An arginine on an exposed strand sat in the middle of this binding site, with a helix end and an acidic loop nearby. The target was a creatinase N-terminal domain-containing protein from Eubacteriales, and the binder was a 124-residue nanobody.

Target sequence: MKYDSNRENVQIAAAWLREMGYDAWLTATRERSDPAVKAIFGSVVVGSGVYLVTKEGKAYLVANAIDVQEGRDSGVFDESRVYSGNFDEVTRQLFTDTLSGGTDEHPKLICLNYSAENPLADGMKLGLWKKLMKLLPNGCDFRPSTPLYSQLKLD

Starting nanobody: QVQLQESGGGLVQAGGSLRLSCAASEHTFSFRATGWFRQAPGKEREFVAAIDNVFDDTYYADSVKGRFTISRDNAKRTQYLQMSSLKPEDTAVYYCAAIRKRGDPDVAEEYRYWGQGTQVTVSS

Predicted starting complex, target first:
């Protein structure tokens, strides 16, 4: 099926998150800024987009109304949330719903796409990271997603 | 409860090598950083080496740079300190330690979790 490998990537990522003791993998793009996203998830949001995978194997998309439909049709995402001029509000609500409850002693560990070694795993723009950190609930900390990329189906 | 256990200490001649291990009760990547400290008799505990899990940066005390290497295993439950070109002044009890939250990796007071220590003795 067209999106079989992309649905498999979500499960590969979730299993890896559990193996490492991580809570979520957070990918975000603006203007197709992460070159691997389409290969990973089967679609890409042209405007601002968020692609969240949790250790429980749930995948979430944040997209504008124009771009959301391909993600919905793919069957890759368990939930797609739509913004119309309120990207920050919709994204903050997703983060609150999925990533709350961390503390200094037991933070939520969120993998981001930054890598000195692998350009395909290095798609998170610094400015976007800074914006997303202001939207995250308290009690989060970050880890690189680089080792996951050797297991993903990117063809 | 987080548990850390060192092993690999012992007696070694100057110029020799030794590898210390630190086994953890959970994945080392759940910590913000893991590191090694040492304490010789009558001296304050001093920083030796650390590895940070956000950017995979390594940190070394000046006294050990070029001689010691910190690393982690494939299963991510054990960290190692490879010690080479050992000197009598490296004689100490070596402790592995971990930080869960943001802190300076070379400051002992930032570390919440500590092992029991392993003795390293370097004879001349």

All structures and binding effects described here were computed, not observed in experiments. Residues are numbered sequentially along each chain, without an antibody numbering scheme.

At the start, the binder's CDR1 backbone hydrogen-bonded to that arginine, R143, while its side chains lay against target M20 and Y22. CDR2 reached target Y114, and CDR3 met the acidic D104 and E105. Each variant was built on the best design so far, called the template.

## Variant 1: F29H

Placed in the starting design, the CDR1 replacement F29H shifted predicted binding favorably. Like phenylalanine, histidine lay against target M20 and Y22 and kept the backbone hydrogen bond to R143. Elsewhere, binder R100 gained a salt bridge to E105, while binder R32 lost one to D141. A smaller, more polar ring may suit this spot, though the unchanged local contacts did not explain the gain. H29 joined the template.

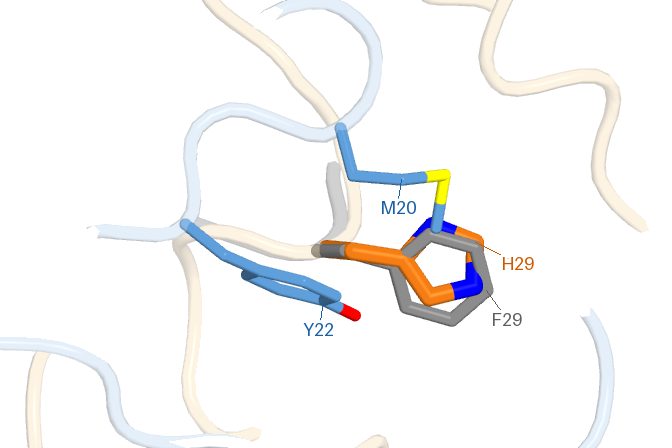
F29H beside target M20 and Y22, with the old side chain gray, the new one orange and target residues blue. The close-ups each come from a single predicted structure, whose polar contacts are dashed; the discussion ignores those that don't recur across predictions.

## Variant 2: F31Y and R100Y

In terms of binding, F31Y in CDR1 with R100Y in CDR3 presumably made the binder far inferior to the template. F31 had bonded to target R143 through its backbone, and R100 had formed a salt bridge with target E105. The variant could not be placed reliably on the target. Either the lost charge or an added hydroxyl might have been responsible, and neither replacement was kept.

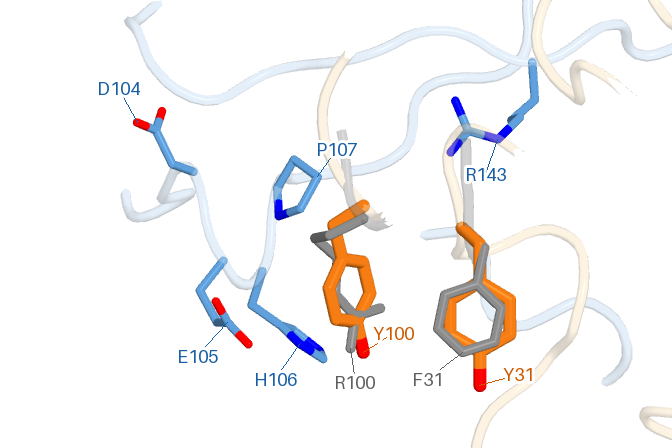
F31Y and R100Y with target D104, E105, H106, P107 and R143.

## Variant 3: S30R and V54E

Introduced together, S30R in CDR1 and V54E in CDR2 produced no net change in predicted binding. Both positions kept their backbone hydrogen bonds, to target R143 and Y114 respectively. The new arginine also reached target L109 and the backbone of G21, but binder R100 lost its salt bridge to E105. Gains and losses may have cancelled, and the template stayed as it was.

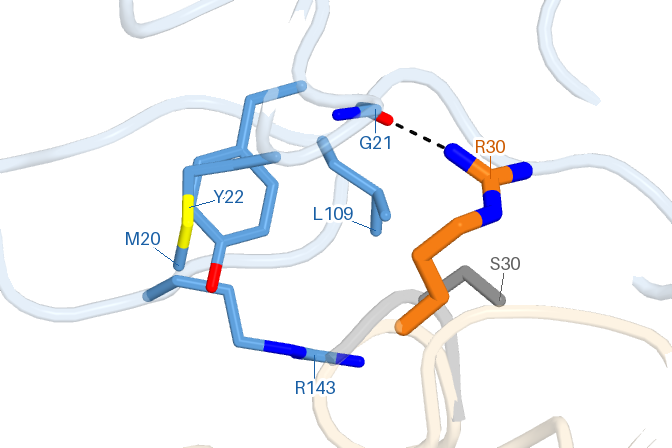
S30R among target M20, G21, Y22, L109 and R143.

## Variant 4: R100H

R100H left modelled binding about where it was. Histidine gave up the salt bridge to target E105 but still rested against that residue, bonded to its backbone and also touched P107. Binder R32 regained its salt bridge to D141. A full positive charge at position 100 therefore seemed dispensable, although the template retained arginine.

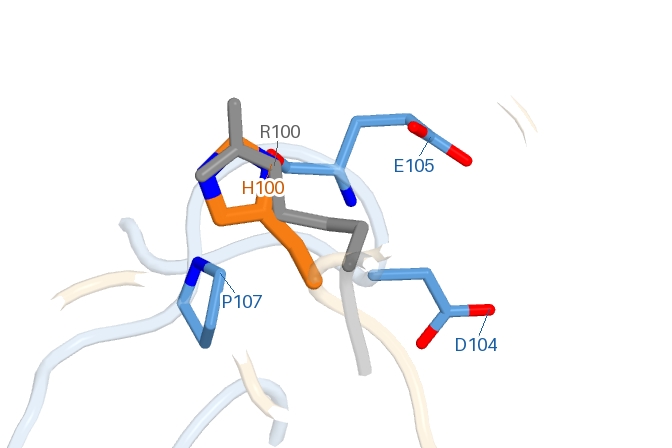
R100H next to target D104, E105 and P107.

## Variant 5: F31W

F31W presumably made the nanobody a much poorer binder than the template. Phenylalanine's only steady contact had been its backbone bond to target R143, yet with tryptophan no dependable complex emerged. The larger ring may have disturbed the shape of CDR1, and it was discarded.

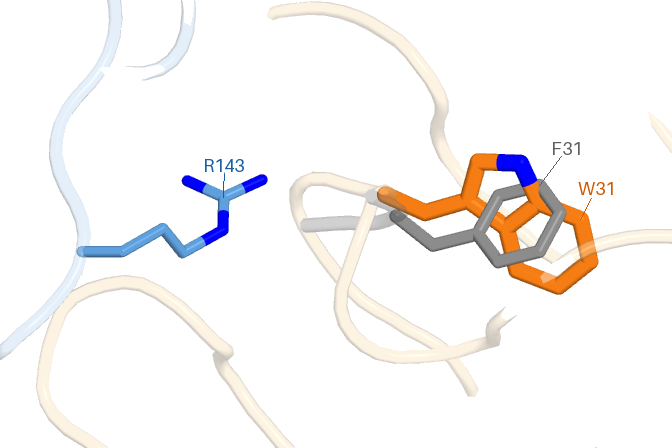
F31W near target R143.

## Variant 6: F31A

Introduced into the template, F31A produced a large loss in predicted binding. Alanine could in principle make the same backbone bond to target R143, but the binder found no convincing position. Since shrinking the side chain hurt as enlarging it had, the phenyl ring probably helped hold the loop in place. F31 stayed.

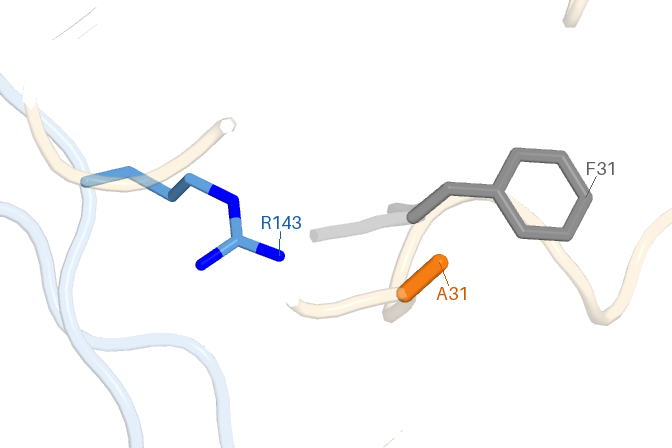
F31A near target R143.

## Variant 7: K101I and Y113R

The CDR3 pair K101I and Y113R shifted computed binding sharply for the worse. K101 had formed a salt bridge with target D104, and Y113 a hydrogen bond with target E105. Without them, the binding arrangement became uncertain. Isoleucine cannot pair with an acid, but the loss of tyrosine could have mattered as much. Both replacements were dropped.

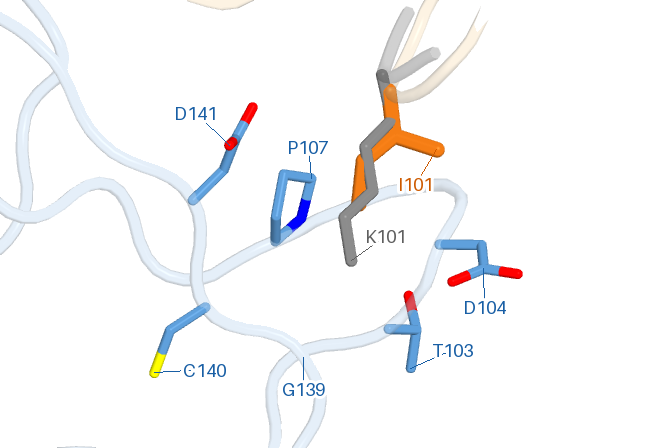
K101I with target T103, D104, P107, G139, C140 and D141.

## Variant 8: S30T and K101R

S30T with K101R presumably made the binder superior to the template. Threonine kept serine's backbone bond to target R143 and added contact with G21 and L109. Arginine kept lysine's salt bridge to target D104, settled against P107, G139 and D141, and hydrogen-bonded to the backbone of C140. Binder H29 also gained a bond to the backbone of M20.

An extra methyl and a broad guanidinium group plausibly filled their sites better, though their contributions could not be separated. Both entered the template.

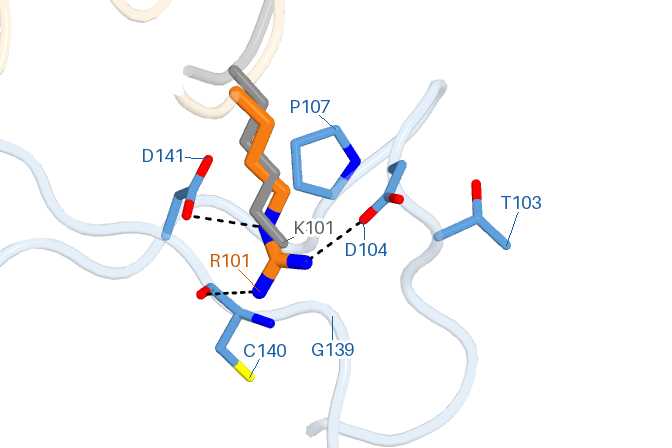
K101R with target T103, D104, P107, G139, C140 and D141.

## Variant 9: H29D and T30S

Together, H29D and T30S produced a steep loss in expected binding. H29 had covered target M20 and Y22, and T30 had touched G21 and L109, but the variant had no reliable fit. Serine had served in earlier templates, so suspicion fell on swapping a ring for a short, charged side chain beside hydrophobic residues. That replacement was not tested alone, and neither was carried forward.

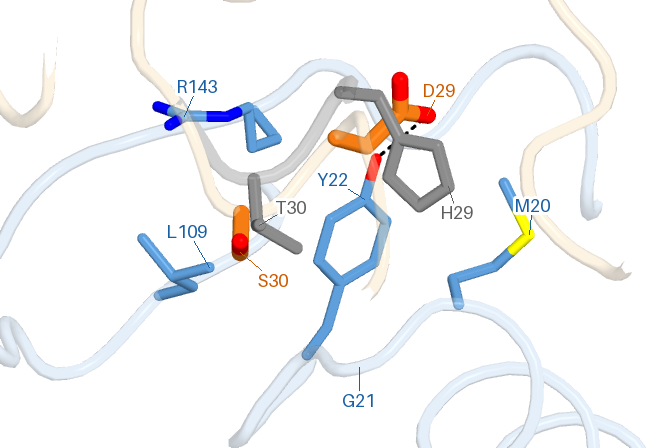
H29D and T30S among target M20, G21, Y22, L109 and R143.

## Variant 10: R32V

R32V in CDR1 shifted predicted binding strongly in the unfavorable direction. Arginine had only grazed target R143 in this template, yet valine left the complex poorly defined. So light a contact did not explain the loss. Perhaps a branched, nonpolar residue suited neither the loop nor the nearby target D141. R32 remained.

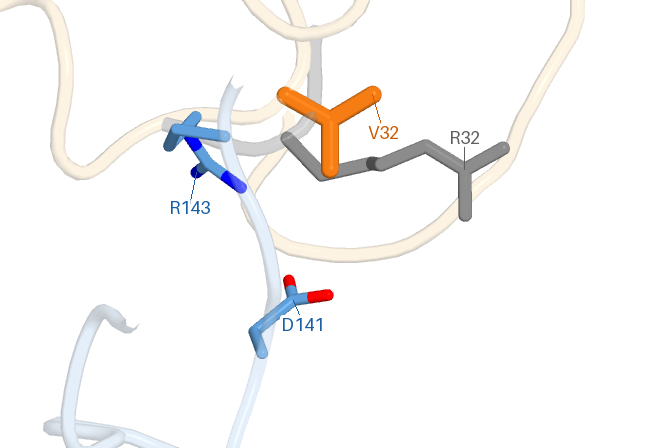
R32V near target D141 and R143.

## Variant 11: V54Y

V54Y presumably left the binder inferior to the template. Tyrosine preserved the backbone bond to target Y114 and added contact with F142. However, binder H29 lost its bond to M20, and binder D56 came close to the like-charged target E117. The bulky ring may have nudged the binder out of its preferred seat, so valine was retained.

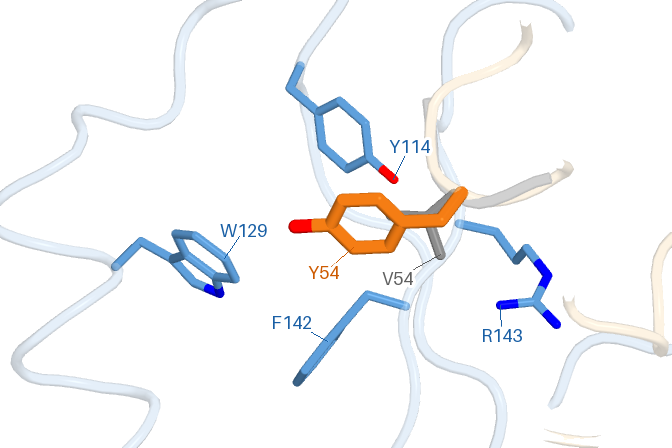
V54Y with target Y114, W129, F142 and R143.

## Variant 12: F31R

Introduced into the template, F31R produced a large drop in modelled binding. No trustworthy arrangement replaced the one in which F31 had bonded to target R143. Repulsion between the arginines was possible, but the losses with tryptophan and alanine pointed more broadly to a need for phenylalanine's shape. The template was unchanged.

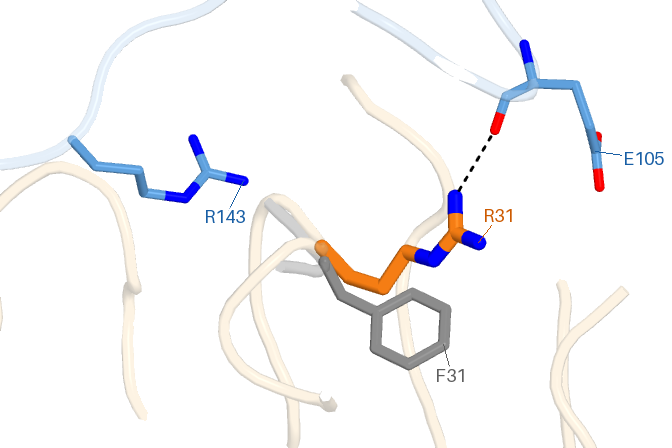
F31R with target E105 and R143.

## Variant 13: E110G

E110G in CDR3 shifted predicted binding favorably. Neither glutamate nor glycine made lasting contact with the target, so direct interactions offered no explanation. Removing a negative charge may have eased the approach to the target's acidic loop, or glycine may have let CDR3 relax. G110 became part of the template.

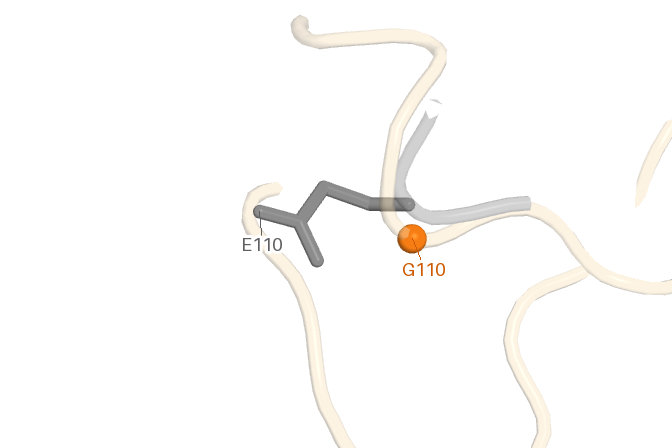
Close-up of E110G, with no target residue near enough to be drawn.

## Variant 14: T30D

In terms of binding, T30D presumably put the binder far below the template. Threonine had nestled against target G21 and L109 while its backbone held R143. With aspartate, the binder had no well-defined placement. Serine, threonine and arginine had all been accommodated here, suggesting that the trouble was a short, negative side chain beside leucine and backbone carbonyls. T30 stayed.

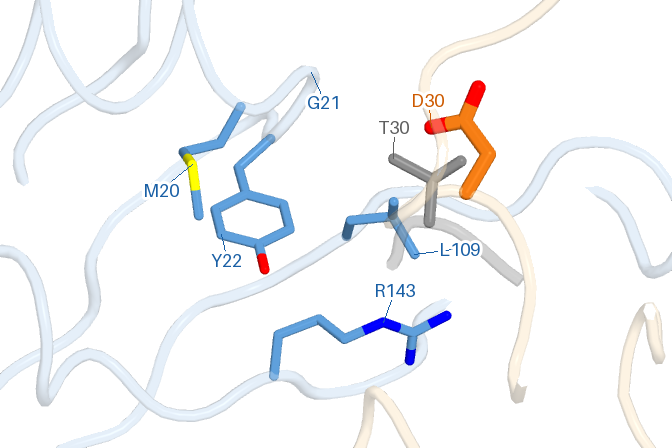
T30D among target M20, G21, Y22, L109 and R143.

## Variant 15: N53D

N53D in CDR2 produced a large loss in computed binding. Asparagine had brushed target R143 and P144. Aspartate brushed these and F142, but formed no salt bridge with the arginine. Meanwhile, binder D56 moved near target E117, and binder R101 lost its salt bridge to D141. An uncompensated charge at the interface may have been costly, and N53 was kept.

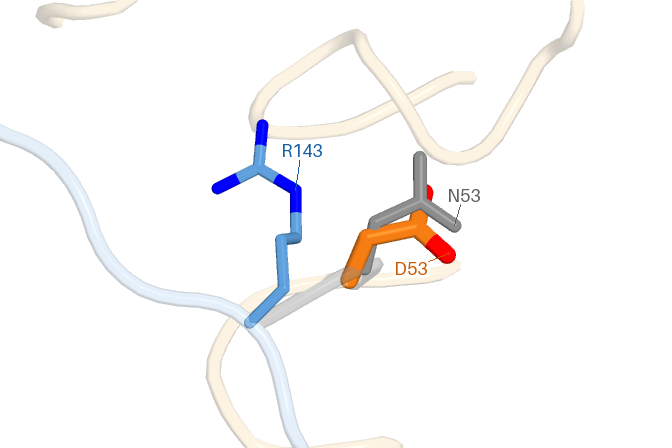
N53D beside target R143.

## Variant 16: R32H and A108E

R32H in CDR1 with A108E in CDR3 left predicted binding essentially where it was. Where arginine had only skimmed target R143, histidine hydrogen-bonded to D141, while binder R101 lost its salt bridge to that same aspartate. Binder F55 gained contact with target W129, and position 108 made no steady contact before or after. The exchange at D141 may have been roughly even, and neither replacement was adopted.

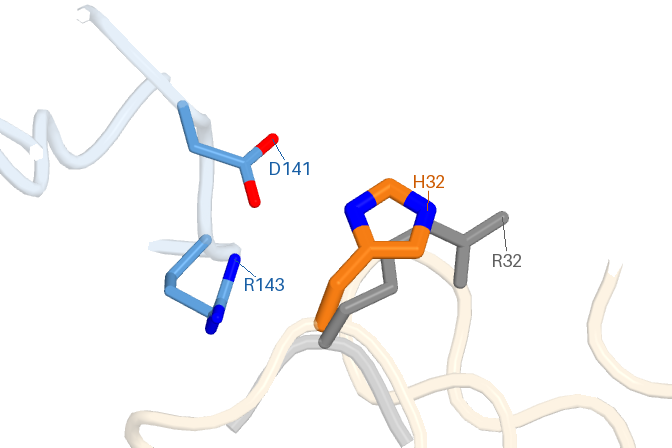
R32H near target D141 and R143.

## What the target wants

The best design was variant 13, carrying F29H, S30T, K101R and E110G. It was predicted to bind far better than the starting nanobody, with a confidently modelled interface.

Final nanobody: QVQLQESGGGLVQAGGSLRLSCAASEHTHTFRATGWFRQAPGKEREFVAAIDNVFDDTYYADSVKGRFTISRDNAKRTQYLQMSSLKPEDTAVYYCAAIRRRGDPDVAEGYRYWGQGTQVTVSS

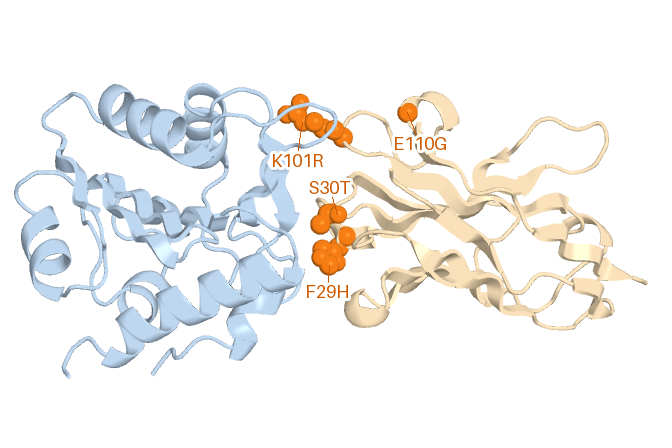
The final complex, with the target pale blue, the binder pale orange and side chains that differ from the start as orange spheres.

The predictions favored a CDR1 that offered the backbone of positions 29 to 31 to target R143, with H27 bonding to target E19. Histidine suited position 29 against M20 and Y22, and threonine suited position 30 against G21 and L109. Position 31 appeared to need phenylalanine, and position 32 a polar residue such as arginine or histidine.

In CDR3, they favored positive charge facing the target's acids: R101 between D104 and D141, R102 at D104, and R112 at E105, supported by a hydrogen bond from Y113. Position 100 accepted arginine or histidine, and glycine outdid glutamate at 110. In CDR2, they favored a neutral N53 and a backbone bond from V54 to target Y114.

The predictions argued against replacing F31, putting valine at 32 or tyrosine at 54, and removing the CDR3 partners of D104 and E105 together. They also disfavored aspartate at 30, 53 and probably 29, even with the positive target R143 close by.